# A minibinder against an NADH:flavin oxidoreductase domain

An arginine projects from one of the target's helices to meet the end of the binder's second helix, offering packing surface, hydrogen bonds and positive charge. It belongs to an NADH:flavin oxidoreductase/NADH oxidase N-terminal domain-containing protein from leotiomyceta.

Target sequence: MADSRLFSPLKLGPMTLHHRIAMAPLTRLRADANNIQQPLAIDYYTQRASTPGTLIIAEATLISPTHAGMPHGPGIWNATQIAAWKRITDAVHARGCSIVCQLVAPGRAADATSLGENGFELLSSSGVAMPGAGFAGGSGSKPTPQEMSEMQIWECVADFRLAARNAITAGFDAVEIHGANGYLVDQFTQDTCNVRTDAWGGSVENRCRFGIEVARACAEDIGAERVGFRVSPWSPFQGMRMQSVEPTFEFLVQRLRELDLGYLHVIESRVNNNVDCESTESIDFLLKIWGFEKPVLLAGGYTPENVWEAADQKYGKYQAVFVFGRHFLANPDLIYKIRERKALNVYRRDTFYAPGSTPEDGYTDYPFAEEFGQGSQP

Starting minibinder, 70 residues: MTIDEYLDSLNREELIDVFNSLYTEFSLIMISLEEEYTKEDFFNFVLSYFKQQGDYDKEVVKKHFDKVYG

The two are predicted to dock like this:
């Protein structure tokens, strides 16, 4: 236990971690109509910064008005939004923790009605509508997006670059480019969505170009060590998951490694982390390319029970950090509970997506363990 | 205007727009949590959303929901 790599320190770019457990970027949609984080978010992030040396990846944050369309999602394109985030990052830093801004452009996954009300179009790599609710027989397909022009592509790259600078101004330690789960970057990468015939589509190299240029632009502005990149090669969310996965993601990750980015973040198949299942959807092919010299963040199905073996055996030769979603949501003191083998609070699915009778319900009202904070703890 | 009257006032295209916007919110949250979800999960989200707006008849909401998602 005390000798586990799970609780060993790690240098991650400008950040010094005391352990290898991180909070996932969880979308909560609790910002106001102007995409400004509200005071209750300070409490939410502060609670989860309760163990010093923890890495927190903040919820997906909108890069610009053109690439918004997440009602009540936070933005980072204006001074008021930046100031609201600064209060959060200051509070997290006061607890001795690090915090990363996940930068998102939703692409075809955006709310077209919200975009239209602000005079913007629904944009994607190609004019291919996202599959609807995923419910059989329904007419719930989302509207057909506009294929972005080359000028719009470069404007979006510039928007990511500016958002990265704004995140540093807001006090974030680093940024993470959201290249996963079928958002705009992923929409360019995967051939289930990108059917362009110009330099931004078709071949593996061309489809990966957008993600690489976004990463390059951010790295040139804020430093490569402050830039992470998230991928989900096996995820079917939002019309993703190519018939041929490995060649595309091999190419992408090789090019991201050549940019000397601070970390790669890989969402695994949940089946791979279920001890009762076997899967052919391994991420080992990416880890071999990424190598042992840079940190890798691993998400997807980690629990207090399986994370020890993952840290000490399966990924023991990597600079691995294990990313927790729902368990970190329900347990602001998760690191303590994993270390001490304590029972977790049960997460309440019905409060994931809406406040109950109060804004705190399912957000800031998960209890700490009674013994947490006794003695010399923070 | 009640939630029921509001929903009854929408044509099919408007109704699709309303429910697609709600689906966007729901799906963004659930995807970030890496949660698989069902049509019933989304319907419960819709009910929770309207509960914050006022009183409604669940059967009226279900009727309009089914017009879009059948």
């Amino acid at each position: 236990m005390a000798d586990s790599r799970l609780f060993s320190p790690l240098k991650l770019g400008p950040m010094t971690l005391h352990h290898r457990i991180a909070m996932a970027p969880l979308t909560r949609l609790r910002a106001d109509a102007n995409n400004i984080q509200q005071p209750l978010a300070i409490d939410y992030y502060t609670q989860r910064a309760s163990t010093p040396g923890t890495l927190i990846i903040a919820e997906a944050t909108l890069i610009s008005p053109t690439h918004a369309g997440m009602p009540h999602g936070p933005g980072i394109w204006n001074a008021t939004q930046i100031a609201a985030w600064k209060r959060i990052t200051d509070a997290v830093h006061a607890r001795g923790c690090s915090i990363v801004c996940q930068l998102v452009a939703p692409g075809r996954a955006a709310d077209a009605t919200s975009l239209g009300e602000n005079g913007f179009e629904l944009l994607s790599s190609s004019g291919v509508a996202m599959p609807g609710a995923g419910f059989a027989g329904g007419s719930g397909s989302k509207p057909t997006p506009q294929e972005m022009s080359e000028m719009q592509i470069w404007e979006c790259v510039a928007d990511f670059r500016l958002a990265a600078r704004n995140a540093i101004t807001a006090g974030f330690d680093a940024v993470e480019i959201h290249g996963a789960n079928g958002y705009l970057v992923d929409q360019f990468t995967q051939d289930t969505c990108n059917v362009r015939t110009d330099a931004w589509g078709g071949s593996v190299e061309n489809r990966c170009r957008f993600g690489i240029e976004v990463a390059r632009a951010c790295a040139e502005d804020i430093g490569a060590e402050r830039v992470g990149f998230r991928v989900s090669p096996w995820s079917p969310f939002q019309g993703m998951r190519m018939q041929s996965v490995e060649p595309t993601f091999e190419f992408l990750v090789q090019r991201l490694r050549e940019l000397d980015l601070g970390y790669l973040h890989v969402i695994e198949s949940r089946v791979n982390n279920n001890v009762d299942c076997e899967s052919t959807e391994s991420i080992d092919f990416l880890l071999k390319i990424w190598g042992f010299e840079k940190p890798v963040l691993l998400a997807g199905g980690y629990t207090p029970e399986n994370v020890w073996e993952a840290a000490d055996q399966k990924y023991g030769k990597y600079q691995a950090v294990f990313v927790f979603g729902r368990h970190f949501l329900a347990n602001p003191d998760l690191i303590y509970k994993i270390r001490e083998r304590k029972a977790l609070n049960v997460y309440r699915r019905d409060t994931f997506y809406a406040p109950g009778s109060t804004p705190e319900d399912g957000y800031t009202d998960y209890p700490f363990a009674e013994e947490f904070g006794q003695g010399s703890q923070p | 205007m009640t939630i029921d009257e509001y929903l009854d006032s929408l044509n099919r295209e408007e109704l699709i727009d309303v429910f697609n916007s709600l689906y966007t919110e729901f799906s963004l949250i659930m995807i970030s949590l890496e949660e698989e979800y069902t049509k019933e999960d989304f319907f419960n989200f819709v009910l929770s959303y309207f509960k914050q707006q006022g009183d409604y008849d669940k059967e009226v909401v279900k009727k309009h929901f089914d017009k879009v998602y059948g």

That arginine is R326. The binder's helix 2 runs toward it from target D111, while helix 3 rests against target F135 and Y353. Each candidate modifies the best design so far, the baseline. All structures and outcomes here are computed predictions, not measurements.

## 1. T24→A, E25→D, I31→L

On helix 2, T24 touches target D111 and hydrogen-bonds to K142, E25 rests on target L29, and I31 meets target N181, F237 and Q238. Predicted binding moves sharply downward, so the baseline stays. A24 loses the hydrogen bond, D25 puts negative charge near target D111, and L31 leaves target N181. Any of these could contribute.

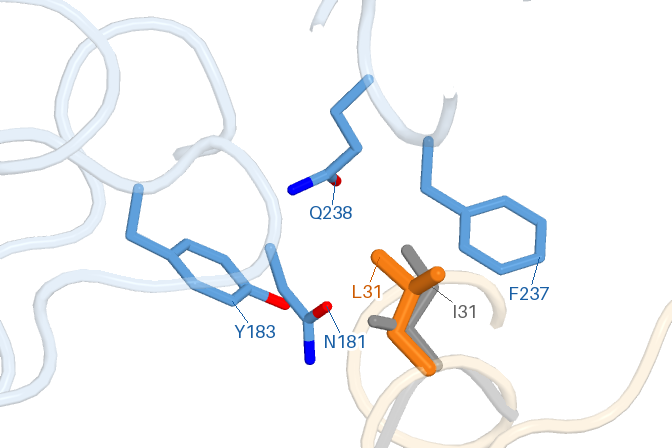
I31→L beside target N181, F237 and Q238, with the old side chain gray, the new one orange and target residues blue. Here and below, any dashes link polar atoms that lie close in one sampled model; a bond that most other predictions lack is treated as absent in the text.

## 2. E40→D

E40, on helix 3, has no steady contact with the target. Shortening it is predicted to leave binding about the same, and the change is not kept. D40 also lacks a partner, which probably explains the indifference.

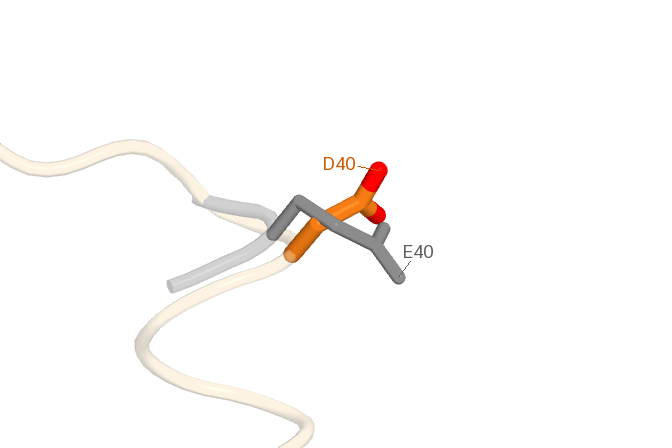
E40→D, with no target residue close enough to draw.

## 3. Y6→F, S32→N, F45→Y

Y6 on helix 1 makes no lasting target contact. S32 on helix 2 fits against target L26 and T27, hydrogen-bonding to the latter's backbone, and F45 on helix 3 meets target Y353. The variant is modelled as strongly affinity-lowering and is dropped. No reliable bound arrangement emerges. Crowding at position 32 is plausible, but the other changes cannot be excluded.

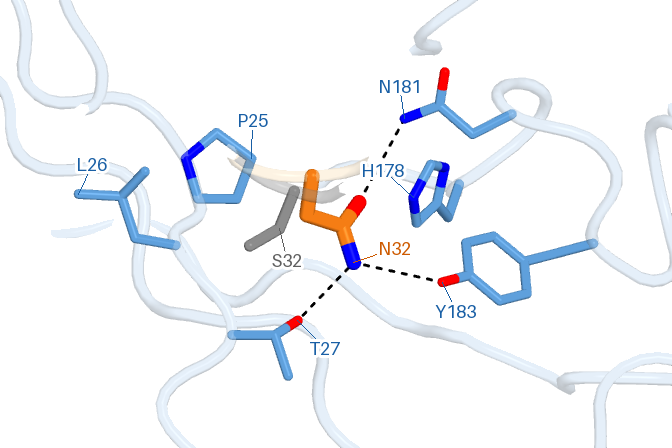
S32→N near target P25, L26 and T27.

## 4. E25→M

The binder's E25 lays a charged side chain against hydrophobic target L29. The predicted consequence for complex formation is a gain, and this becomes the baseline. M25 keeps that contact and reaches target P71, although binder R12, V68 and Y69 lose contacts around target S139 and G140. A long nonpolar side chain likely suits the leucine and proline better than a carboxylate does.

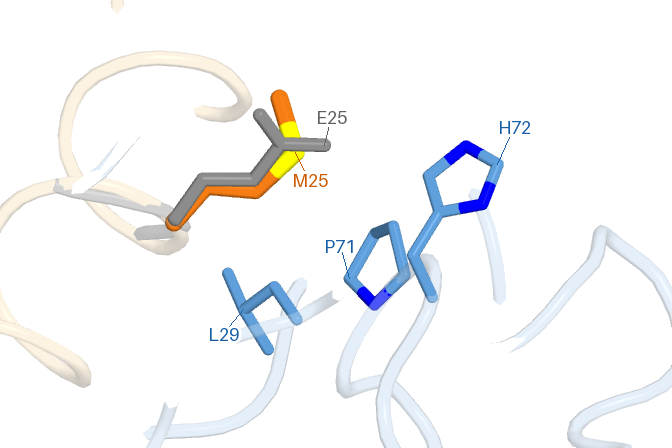
E25→M beside target L29, P71 and H72.

## 5. E36→Q

E36, in the loop after helix 2, only grazes target R270 and R349. Expected binding falls steeply, and glutamate stays. The variant cannot be placed with confidence. Glutamine preserves size but removes charge, so attraction to the arginines may matter; the sparse contacts alone do not explain so large a loss.

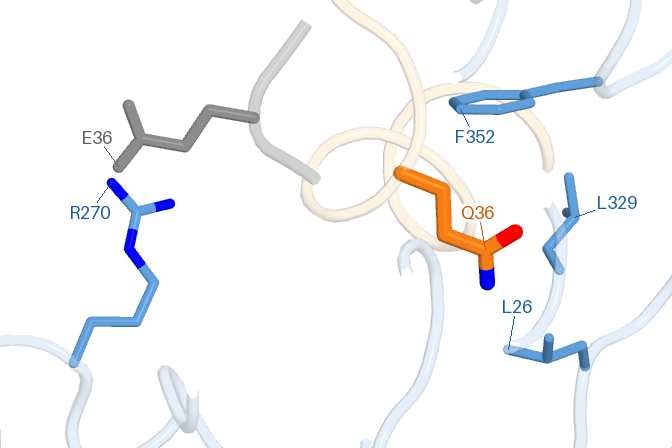
E36→Q laid onto the baseline pose, near target R270, L329 and F352.

## 6. N20→D, E36→H, Q52→E

N20 on helix 2 brushes target S139 and S141, E36 lies near the target's arginines, and Q52 on helix 3 rests on target P355 and hydrogen-bonds to its backbone. Against the baseline, this is predicted to be a much poorer binder, and it is discarded. Its placement is uncertain. Losing E36 could suffice, given candidate 5, though the new acids may contribute.

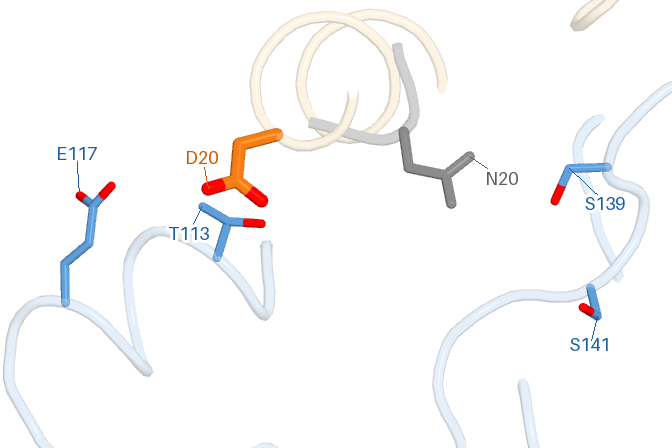
N20→D laid onto the baseline pose, near target T113, S139 and S141.

## 7. I29→M

I29, on helix 2, sits among target T27, L29, F352 and Y353. The variant is computed to be roughly affinity-preserving, and isoleucine stays. M29 picks up target R28 but gives up F352, apparently an even exchange between similarly sized hydrophobic side chains.

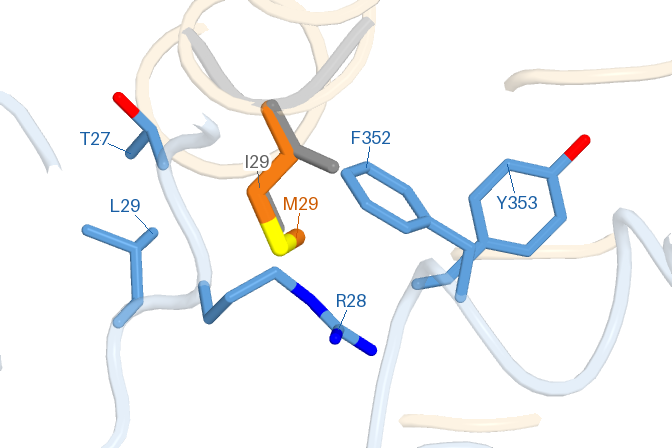
I29→M among target T27, R28, L29, F352 and Y353.

## 8. E35→Y, Y37→E, T38→W

In the binder's loop, E35 forms salt bridges with target R326 and R349, hydrogen-bonds to Y347 and lies against F352. Binder Y37 leans on target F135, which T38 just skims. The modelled effect on complex formation is a large loss, and nothing is kept. Without a trustworthy pose, lost charge pairing, lost aromatic packing and added bulk all remain possible causes.

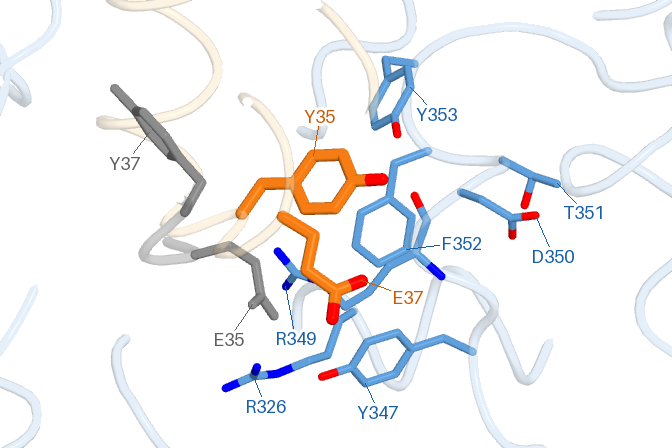
E35→Y and Y37→E laid onto the baseline pose, near target R326, Y347, R349 and F352.

## 9. S32→L

Here binder S32, tucked against target L26 and bonded to the T27 backbone, changes alone. Predicted binding drops sharply, so serine stays. No convincing complex is found. Leucine is larger and has no hydroxyl; together with the asparagine in candidate 3, this suggests a tight spot suited to a small hydrogen-bonding residue.

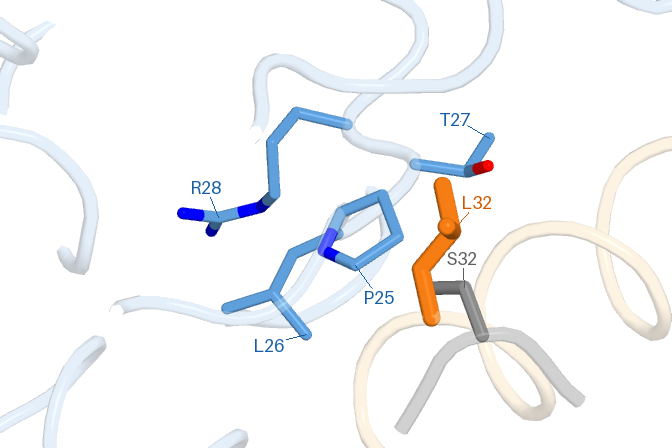
S32→L laid onto the baseline pose, beside target P25, L26, T27 and R28.

## 10. E34→L

Loop residue E34 makes only glancing contacts in the baseline, including target R230, F237, I267 and R270. Leucine is predicted to make a far poorer binder and is not adopted. There is no dependable pose to inspect. As at position 36, an acid near arginines may contribute more than its light contacts imply.

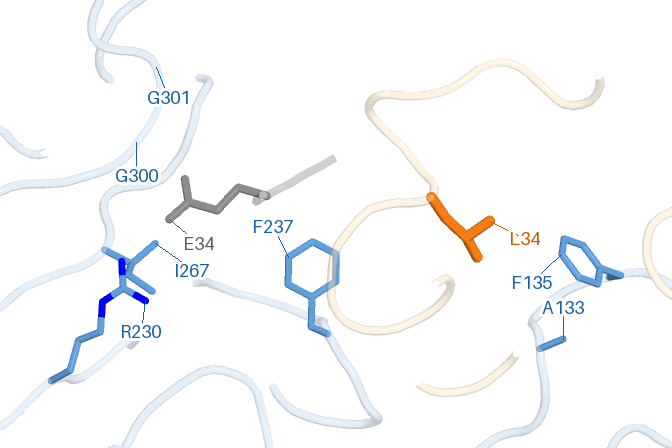
E34→L laid onto the baseline pose, near target R230, F237 and I267.

## 11. L28→F, E35→I, S48→D

L28 on helix 2 touches target M70 and Y183, E35 pairs with target R326 and R349, and S48 on helix 3 scarcely reaches target Y353 and A354. Predicted affinity is about preserved, and the baseline stands. F28 adds target P106, D48 settles against target A354, and I35 loses the polar bonds but still lies against target R326 and F352. Either those salt bridges are dispensable or the other changes offset their loss.

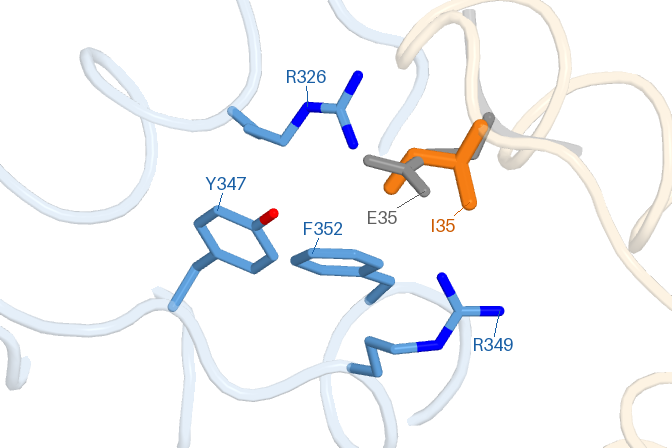
E35→I beside target R326, Y347, R349 and F352.

## 12. Q52→H

Binder Q52 holds target P355 through packing and a hydrogen bond to its backbone. Histidine makes essentially no difference to predicted complex formation and is not retained. H52 only brushes target P355 and S357, while binder Y69 gains contact with target A136. The glutamine's hydrogen bond therefore seems to contribute little.

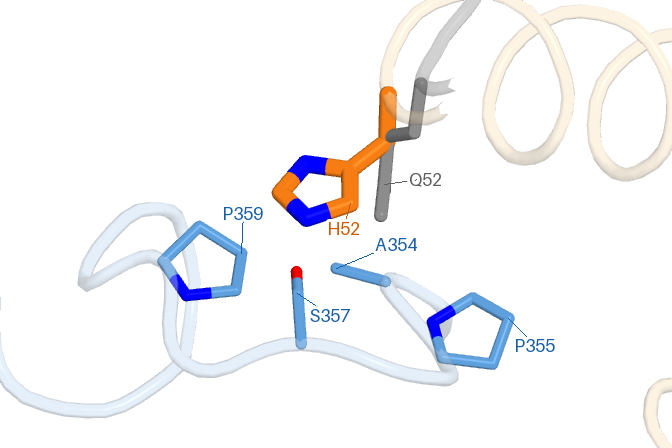
Q52→H near target A354, P355 and S357.

## 13. S48→M

Binder S48 sits at the fringe of target Y353 and A354. Computed binding stays about level, and serine remains. M48 makes firmer contact with target A354, as aspartate did, suggesting that covering this small side chain adds little.

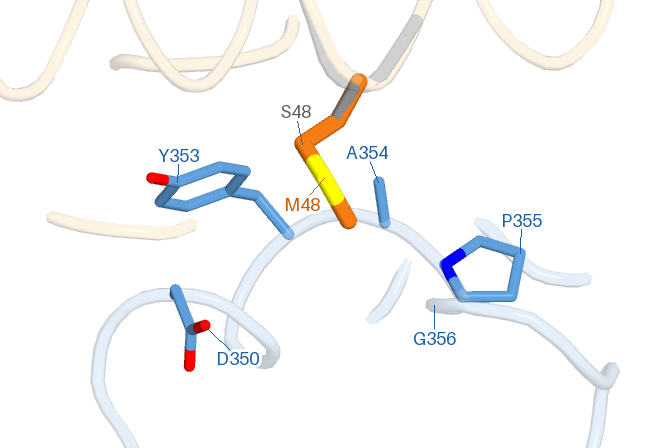
S48→M near target Y353, A354 and P355.

## 14. S21→N, T24→Y, L33→E

On helix 2, S21 hydrogen-bonds to target D111, T24 touches target D111 and bonds to K142, and L33 nestles among target L26, R326, L329 and F352. The combination is predicted to give a poorer binder and is set aside.

N21 has no steady partner. Y24 hydrogen-bonds to the backbones of target G69, A109 and D111, while E33 forms salt bridges with target R28 and R326 and bonds to Y347. However, the leucine's packing disappears, and binder M25, I29 and E35 lose interactions with target P71, T27 and R349, respectively. The new polar bonds may not repay those losses and the cost of burying a charge.

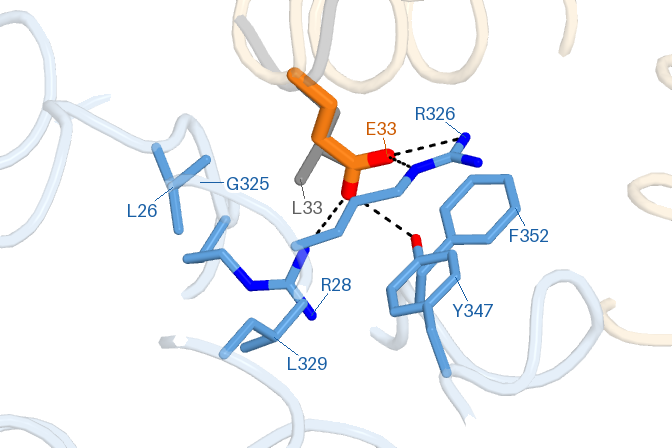
L33→E among target L26, R28, R326, Y347 and F352.

## 15. S21→T, Y23→Q, L28→F

Along helix 2, S21 bonds to target D111, Y23 covers target A133 and F135, and L28 meets target M70 and Y183. The variant is modelled as affinity-enhancing and becomes the baseline.

T21 keeps the hydrogen bond and adds packing against target D111, Q23 retains only target F135, and F28 again reaches target P106. Elsewhere, binder E34 settles against target I267, and the V68 backbone regains a bond to target S139. The added methyl group and ring plausibly improve the fit, but no change is isolated, and F28 also appeared in the neutral candidate 11.

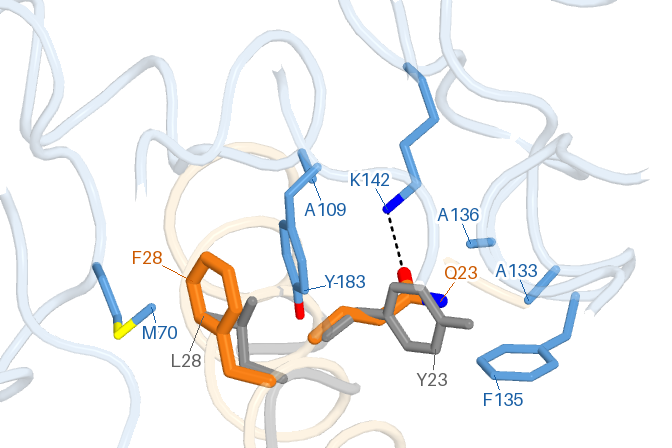
L28→F and Y23→Q with target M70, A133, F135 and Y183.

## What the target wants

The best design is candidate 15, carrying S21→T, Y23→Q, E25→M and L28→F. It is predicted to bind far better than the start, with a confidently modelled interface.

Final sequence: MTIDEYLDSLNREELIDVFNTLQTMFSFIMISLEEEYTKEDFFNFVLSYFKQQGDYDKEVVKKHFDKVYG

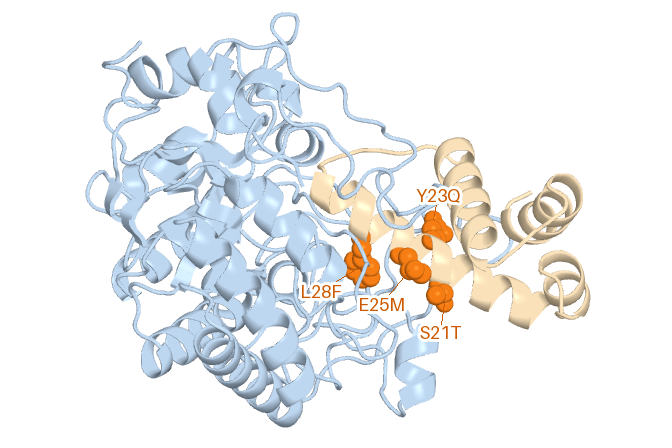
The final complex, with the target pale blue, the binder pale orange and side chains that differ from the start as orange spheres.

The predictions favor a largely hydrophobic face on helix 2. The clearest gain is methionine at 25, against target L29 and P71. Position 28 accommodates leucine or phenylalanine, position 29 isoleucine or methionine, and the best design keeps I31 and L33. Small hydroxyl residues complete this face, with serine at 32 bonded to the target's T27 backbone and threonines at 21 and 24 beside target D111. Binder aromatics Y37, F42 and Y69 gather around target F135, and F45 meets target Y353.

In the loop after helix 2, the predictions favor glutamates at 34 and 36, near the target's arginines, while the charge at 35 appears more negotiable. They argue against neutralizing 34 or 36 and against enlarging 32. On the weaker evidence of combined changes, they also disfavor an acid in place of L33. The changes tried at 40, 48 and 52 offer no predicted benefit.